Designing a helical minibinder for a Bacteroides SusC/RagA family protein

The binder covers a patch of short strands and adjoining loops on a SusC/RagA family TonB-linked outer membrane protein from Bacteroides. The patch mixes hydrophobic side chains, small polar ones and exposed backbone, and the 63-residue binder lays two helices across it. All structures and binding outcomes here are computed, not measured.

Target: MKKHLLFFLFLVLGSMLYAQGMKTVTGVVVDEYGEPMPGVSVVVKGTTNGTVTDLDGKFTITVPIGSILVFSFVGYQTMEVKVGANTGSIRVEMKPNYQNLDNTLD

Starting binder: NSSSSEEEVIETIESIIKMIENLIKILVEMIKNGGNPEKVSGIIQQITQFLTILESVLEEAND

Folding the sequences together gives this model.
């Protein structure tokens, strides 16, 4: 199957281009009470690459250095974190969308 | 647009499906462990939102 050979070659070339600028970021996402938040979406801004936090609120994602990680959960404010060369483990605290609470009294 | 637009749509669909899949796994584990009802509800709403987005993307892809 000659098509998969060309596809494999492009994958190898692509991985070589990313290898020097990629960083594995780990972290934990918690709510305003410090409790782990499972199921939080963690997506690289401007891409479709992402993951979700596990039962302990933990995530692991490999991204280019300089990427912005977007954290979102229904009912909570979106959080953005920029990945630097020295970024290792991060702790993200999600805050509820208080505007809905303040404005619900019509 | 043509084939490059189609590749981007397919990539988007695959990413959304992967996110939904992961959310379902987390949901099942939370239910098994007696998870917080509010967080369980939040994950269900996350899945619903991704499903809505998936529907929108699939409608665009059928054009």

Substitutions always refer to the binder, and each trial is made on, and compared with, the best design so far.

1. M19N and G42F. Binder M19, in helix 1, rests on target S41, G50, T51 and V52, while G42, in helix 2, grazes target F73 and V74. The predicted call is much weaker binding, with no reliable placement of the binder. Asparagine may lose a hydrophobic contact, or phenylalanine may not fit where glycine sat.

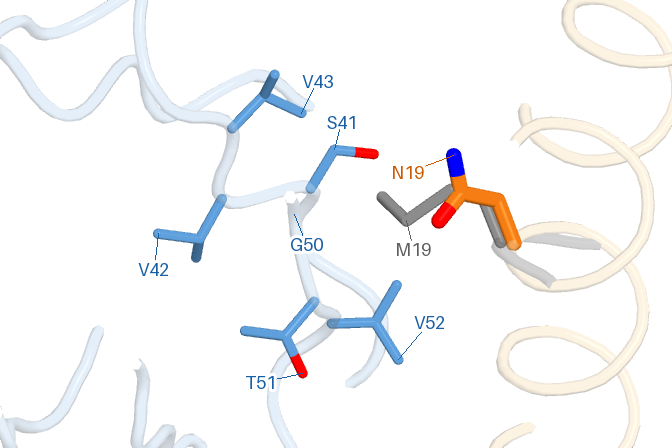
M19N overlaid on the earlier pose near target S41 and G50 to V52, with the old side chain gray, the new one orange and target residues blue. Throughout, dashed lines are the polar contacts of just the one model drawn; the text goes by what most predictions agree on, which may be fewer bonds.

2. S15D and I43V. Binder S15 hydrogen-bonds to target T48, and I43 lies against target G39 and F73. The predicted interaction benefits, and this becomes the best design so far. D15 keeps the hydrogen bond, V43 touches only target F73, and binder F50 gains contact with target S41. Aspartate may be a better acceptor, or the smaller valine may let helix 2 settle closer.

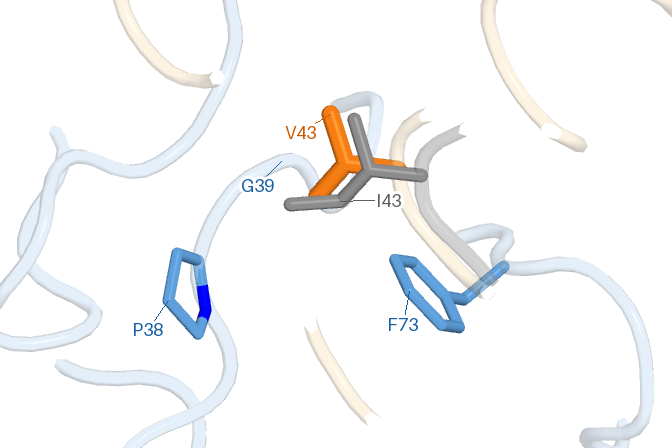
I43V beside target P38, G39 and F73.

3. I26Y, M30L, V43F and Q46P. Binder I26 and M30 share target P38, and reach target D54 and L55 respectively. Binder V43 meets target F73, and Q46 hydrogen-bonds to the backbone of target G39, S72 and V74. The modelled complex is far less stable and has no dependable pose. Proline cannot make those bonds and disrupts helices, and the two new rings may crowd the interface.

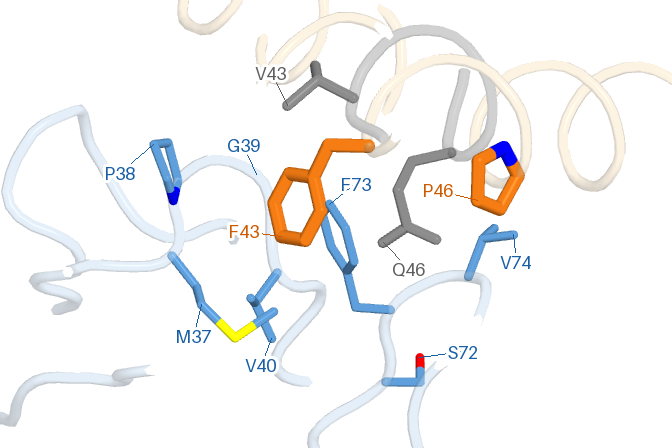
Q46P and V43F overlaid on the earlier pose near target G39 and S72 to V74.

4. T12H, E29V, G42L and Q46N. Binder T12 and G42 brush target T48 and F73 respectively, E29 leans on target L55, and Q46 bonds to the target backbone. So edited, the binder is expected to bind much less strongly, and its position is uncertain. Asparagine may be too short to bridge the backbone groups, and leucine too large for position 42.

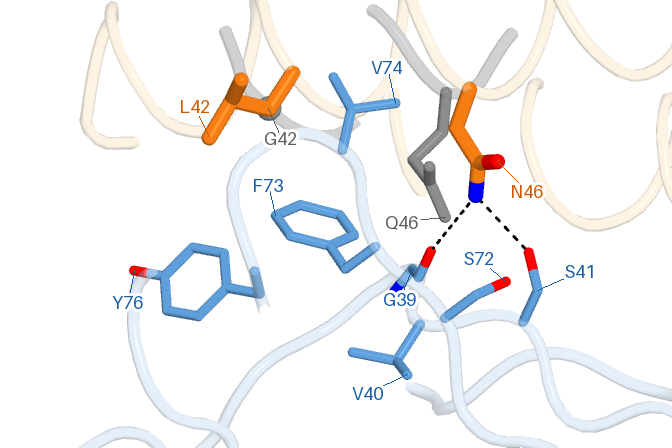
Q46N and G42L near target G39 and S72 to V74.

5. T12K, N22Q, G35Y and G42A. Binder N22 rests on target V52, T12 and G42 only skim target T48 and F73, and loop residue G35 has no lasting contact. The model calls this a probable improvement, and all four are carried forward. The longer Q22 hydrogen-bonds to target T51 and the V52 backbone. Y35 covers target P38 and L55 and bonds to the L55 backbone, while K12 and A42 settle on target T48 and F73. Together these gains seem to outweigh losses that include binder K39's salt bridge to target D31.

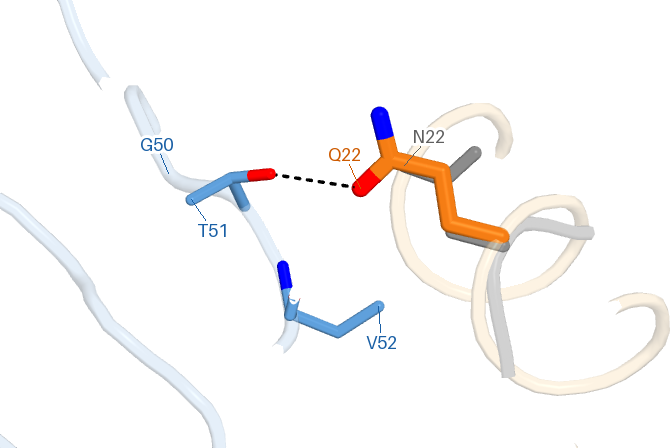
N22Q beside target G50, T51 and V52.

6. D15A, Q22E and L23N. Binder D15 bonds to target T48, Q22 bonds to target T51 and V52, and L23 lies over target G39 and V52. Binding probably deteriorates in the model. A15 and E22 keep their packing but lose their hydrogen bonds, and N23 loses target G39. Glutamate lacks glutamine's donor group, which may explain its lost bonds.

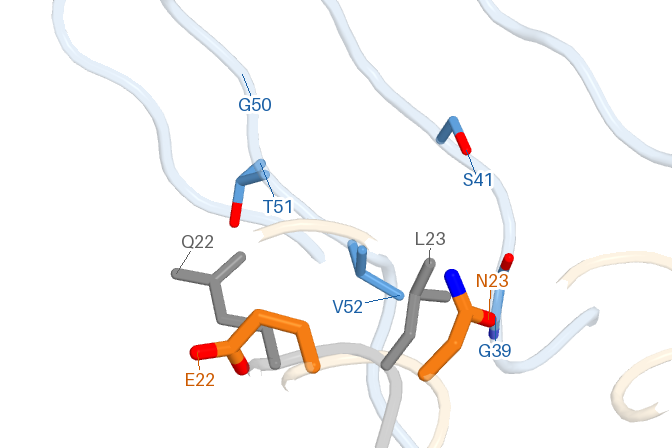
L23N and Q22E near target G39, T51 and V52.

7. I16V, I26Y and Q45F. Binder I16 touches target T48, I26 sits on target P38 and D54, and Q45 meets target V74. The prediction is a large loss of binding, with no trustworthy pose. Tyrosine may be too bulky for position 26, though the other two substitutions could contribute.

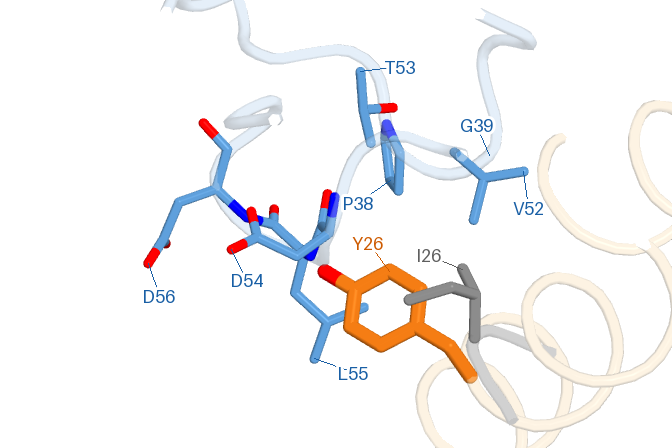
I26Y overlaid on the earlier pose near target P38, D54 and L55.

8. D15Q, V43T and F50T. Binder D15, V43 and F50 contact target T48, F73 and S41 respectively. The computed interaction suffers. Q15 keeps its bond and adds one to the target N49 backbone, but T43 hardly reaches target F73, T50 loses its contact, and binder I26, Y35 and Q46 each shed some packing. Weaker hydrophobic contact along helix 2 plausibly outweighs the extra bond.

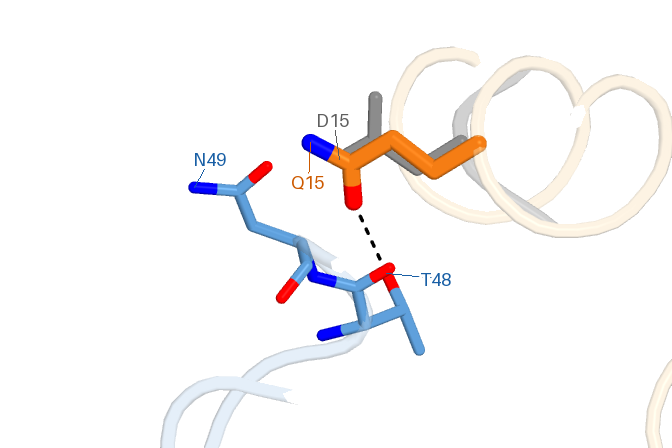
D15Q beside target T48 and N49.

9. K12E, I26T, K39R and Q46W. Binder K12 touches target T48, I26 covers target P38 and D54, K39 has no persistent partner, and Q46 bonds to target S41 and the nearby backbone. The complex is predicted to be much less stable, and its arrangement is unresolved. Tryptophan probably cannot reproduce glutamine's bonds, and threonine offers target P38 less hydrophobic surface.

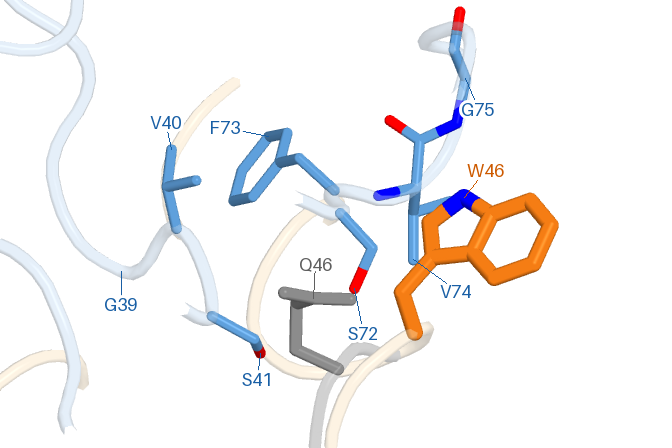
Q46W overlaid on the earlier pose near target G39, S41 and S72 to V74.

10. I26Y and M30F. Both binder residues rest on target P38, and I26 also meets target D54. This variant is expected to bind far less strongly and finds no convincing pose. Two aromatic rings on neighbouring helical turns may be more than the surface around target P38 can accommodate.

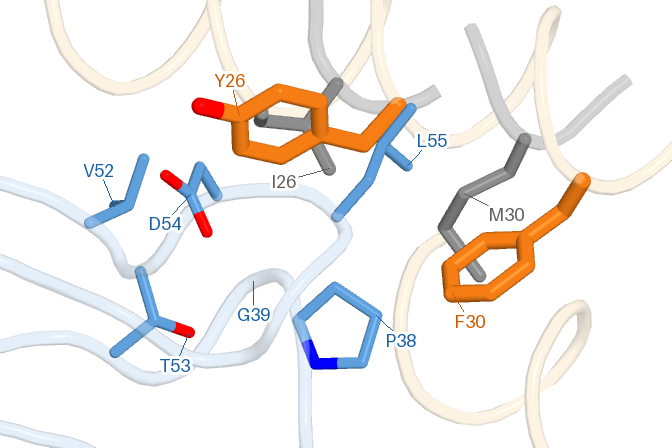
I26Y and M30F near target P38, D54 and L55.

11. V28I, L58I and D63Q. Binder V28 in helix 1, L58 in helix 2 and the terminal D63 have no regular contact with the target. The prediction is a probable improvement, and this becomes the best design so far. The new residues also stay clear of the target, so the contacts do not explain the gain.

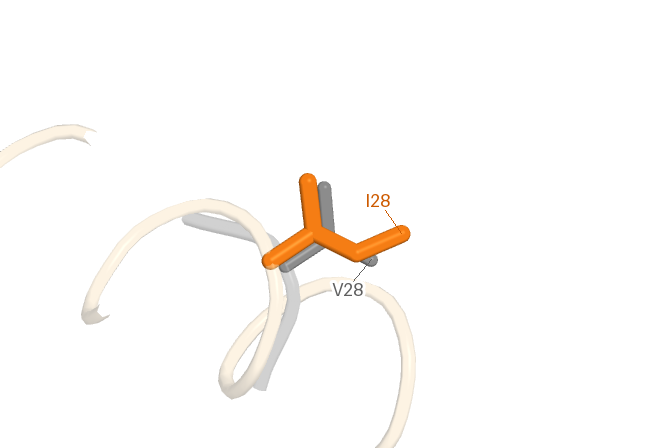
V28I, with no target residue close enough to be drawn.

12. I16V, I26Y, E29L and Q46N. Binder I16 touches target T48, I26 touches target P38 and D54, E29 touches target L55, and Q46 bonds to the target backbone. Predicted binding deteriorates sharply, and the binder cannot be placed with confidence. I16V, I26Y and Q46N have each appeared in an earlier large loss, so the cause cannot be separated.

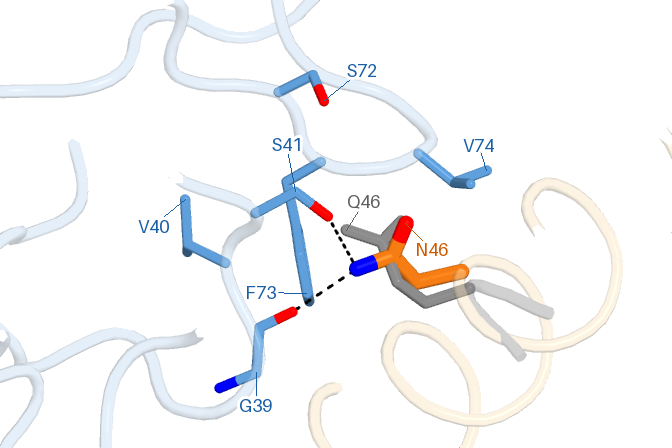
Q46N near target G39 and S72 to V74.

13. K12V, Q22S, L23V and V43W. Binder K12 meets target T48, Q22 bonds to target T51 and V52, L23 covers target G39 and V52, and V43 meets target F73. The predicted call is greatly reduced binding, without a credible pose. The shorter helix 1 side chains may fall short of the target, while tryptophan may overfill position 43.

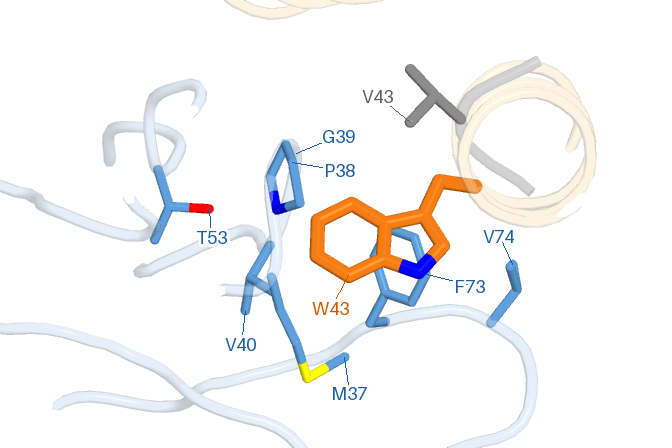
V43W overlaid on the earlier pose near target P38, G39 and F73.

14. I16Y and K25E. Binder I16 lies against target T48, and K25 has no stable contact. The predicted interaction is essentially unaffected, and neither substitution is kept. Y16 still meets target T48, suggesting room for a ring here. Binder I26 shifts from target P38 to V52, Q22 loses its backbone bond and V43 loses target F73, at no evident net cost.

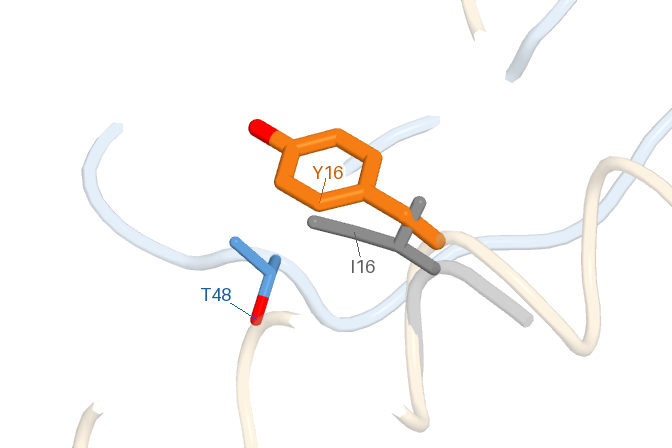
I16Y beside target T48.

15. D15T, M30G, Q49F and F50P. Binder D15 bonds to target T48, while M30, Q49 and F50 touch target P38, V74 and S41 respectively. The modelled complex is much less stable. T15 loses the hydrogen bond, G30 and P50 lose contact, and F49 moves onto target S41 and S72. Glycine and proline both tend to destabilize helices, which probably compounds the lost contacts.

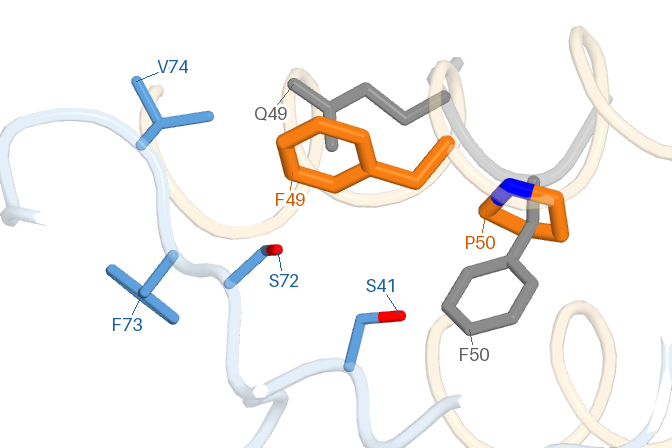
Q49F and F50P near target S41, S72 and V74, with the old binder overlaid on the new pose.

16. D15E, M19L, E29K and Q49R. Binder D15 bonds to target T48, M19 now rests on target V43 and G50, and E29 and Q49 touch target L55 and V74. The variant is expected to bind about as strongly, and is not kept. E15 adds a bond to the target N49 backbone, R49 bonds to target S41 and S72, L19 covers target G50 and T51, and K29 still meets target L55. The new bonds may only repay the cost of burying polar groups.

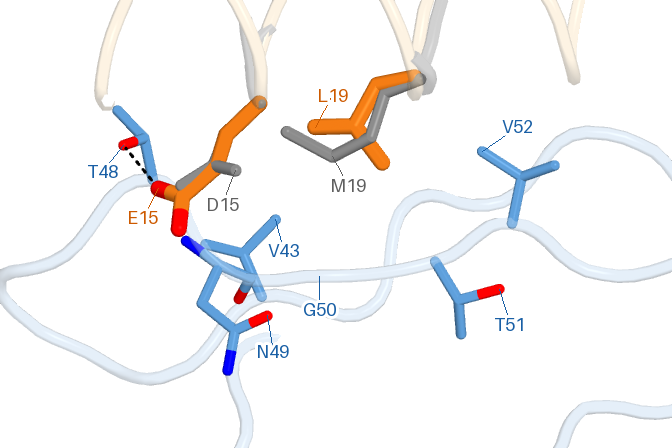
M19L and D15E near target V43 and T48 to T51.

17. L23M, I26V, E29Q and F50V. Binder L23 covers target G39 and V52, I26 covers target P38 and D54, and E29 and F50 touch target L55 and S41. The prediction is a probable wash, so the best design so far stands. M23, V26 and Q29 retain target V52, P38 and L55 respectively, and V50 just grazes target S41. Binder Q46 loses its bond to target G39, but extra M19 packing and a salt bridge from binder K39 to target E35 may compensate.

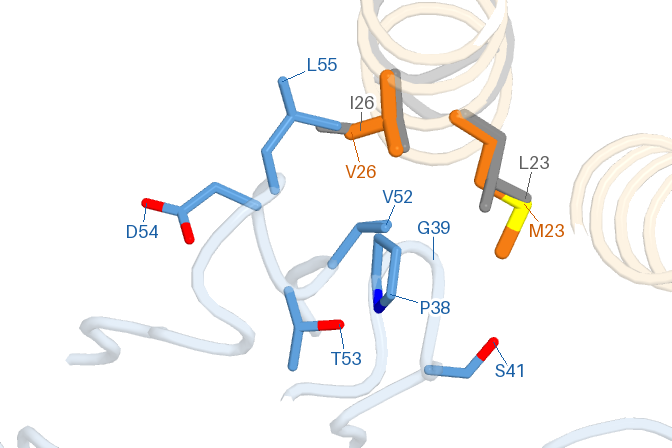
I26V and L23M near target P38, G39 and V52.

18. K12E, D15E, I16V and L23K. Binder K12, D15 and I16 surround target T48, and L23 covers target G39 and V52. Binding probably deteriorates greatly in the model. E15 keeps its bond, but E12 and V16 scarcely reach target T48. K23 bonds to target S41 and the G39 backbone, while binder Q46 loses its own G39 bond. Lysine may be burying a charge and competing with Q46.

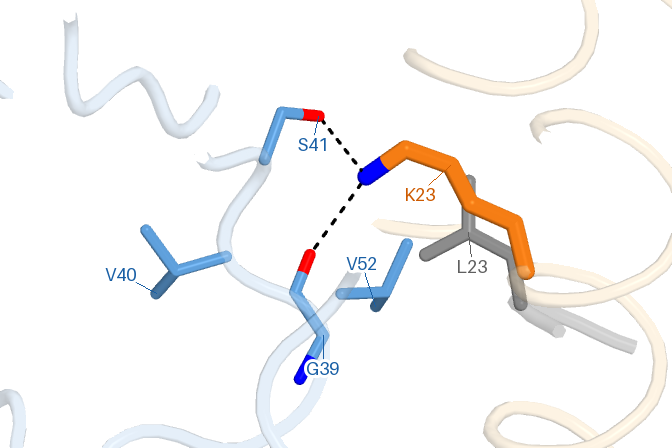
L23K near target G39, S41 and V52.

19. E11R and I16Y. Binder E11 has no consistent contact, and I16 rests on target T48. The predicted call is no real change in binding, and neither is kept. R11 stays off the target and Y16 again meets target T48, so the larger ring appears to be tolerated without adding anything.

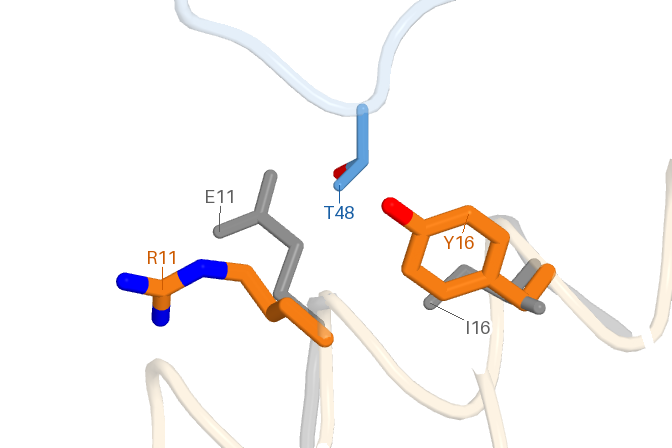
I16Y and E11R, with target T48.

The best design overall comes from trial 11 and carries T12K, S15D, N22Q, V28I, G35Y, G42A, I43V, L58I and D63Q. It has a confidently modelled interface and is predicted to bind far better than the start.

Final binder: NSSSSEEEVIEKIEDIIKMIEQLIKILIEMIKNGYNPEKVSAVIQQITQFLTILESVIEEANQ

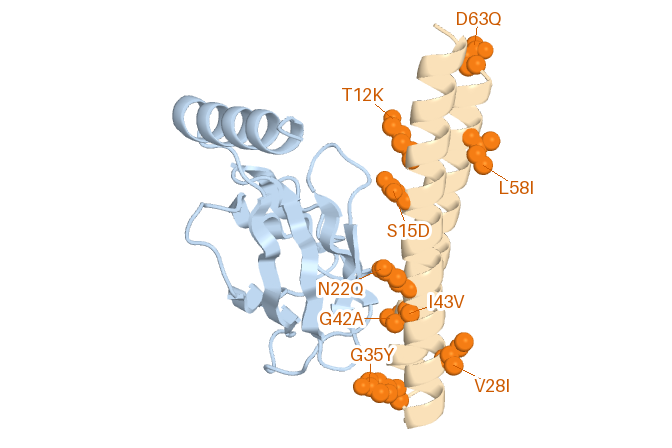
The whole final complex, with the target pale blue, the binder pale orange and side chains that differ from the start as orange spheres.

No substitution was tried alone, so the lessons rest on recurring patterns. On helix 1, the predictions favor medium-sized aliphatic or methionine side chains at binder positions 19, 23 and 26, over the stretch of target that includes P38, G39, G50 and V52. Binder M30 and Y35 extend this cover across target P38 and L55. They also favor an acidic hydrogen-bond acceptor at binder 15 for target T48, and glutamine at 22 for target T51 and the V52 backbone.

On helix 2, the predictions favor keeping binder Q46, whose amide bridges the backbone of target G39, S72 and V74, since every variant that replaced it fared far worse. Beside it, they favor small nonpolar residues against target F73, alanine at binder 42 and valine at 43, and a hydrophobic residue at 50 near target S41. They disfavor aromatic rings at binder 26, 42 and 43, polar or charged residues at 19 and 23, and proline or glycine in place of helical contact residues. Extra hydrogen bonds appear to offer little when they come at the expense of packing.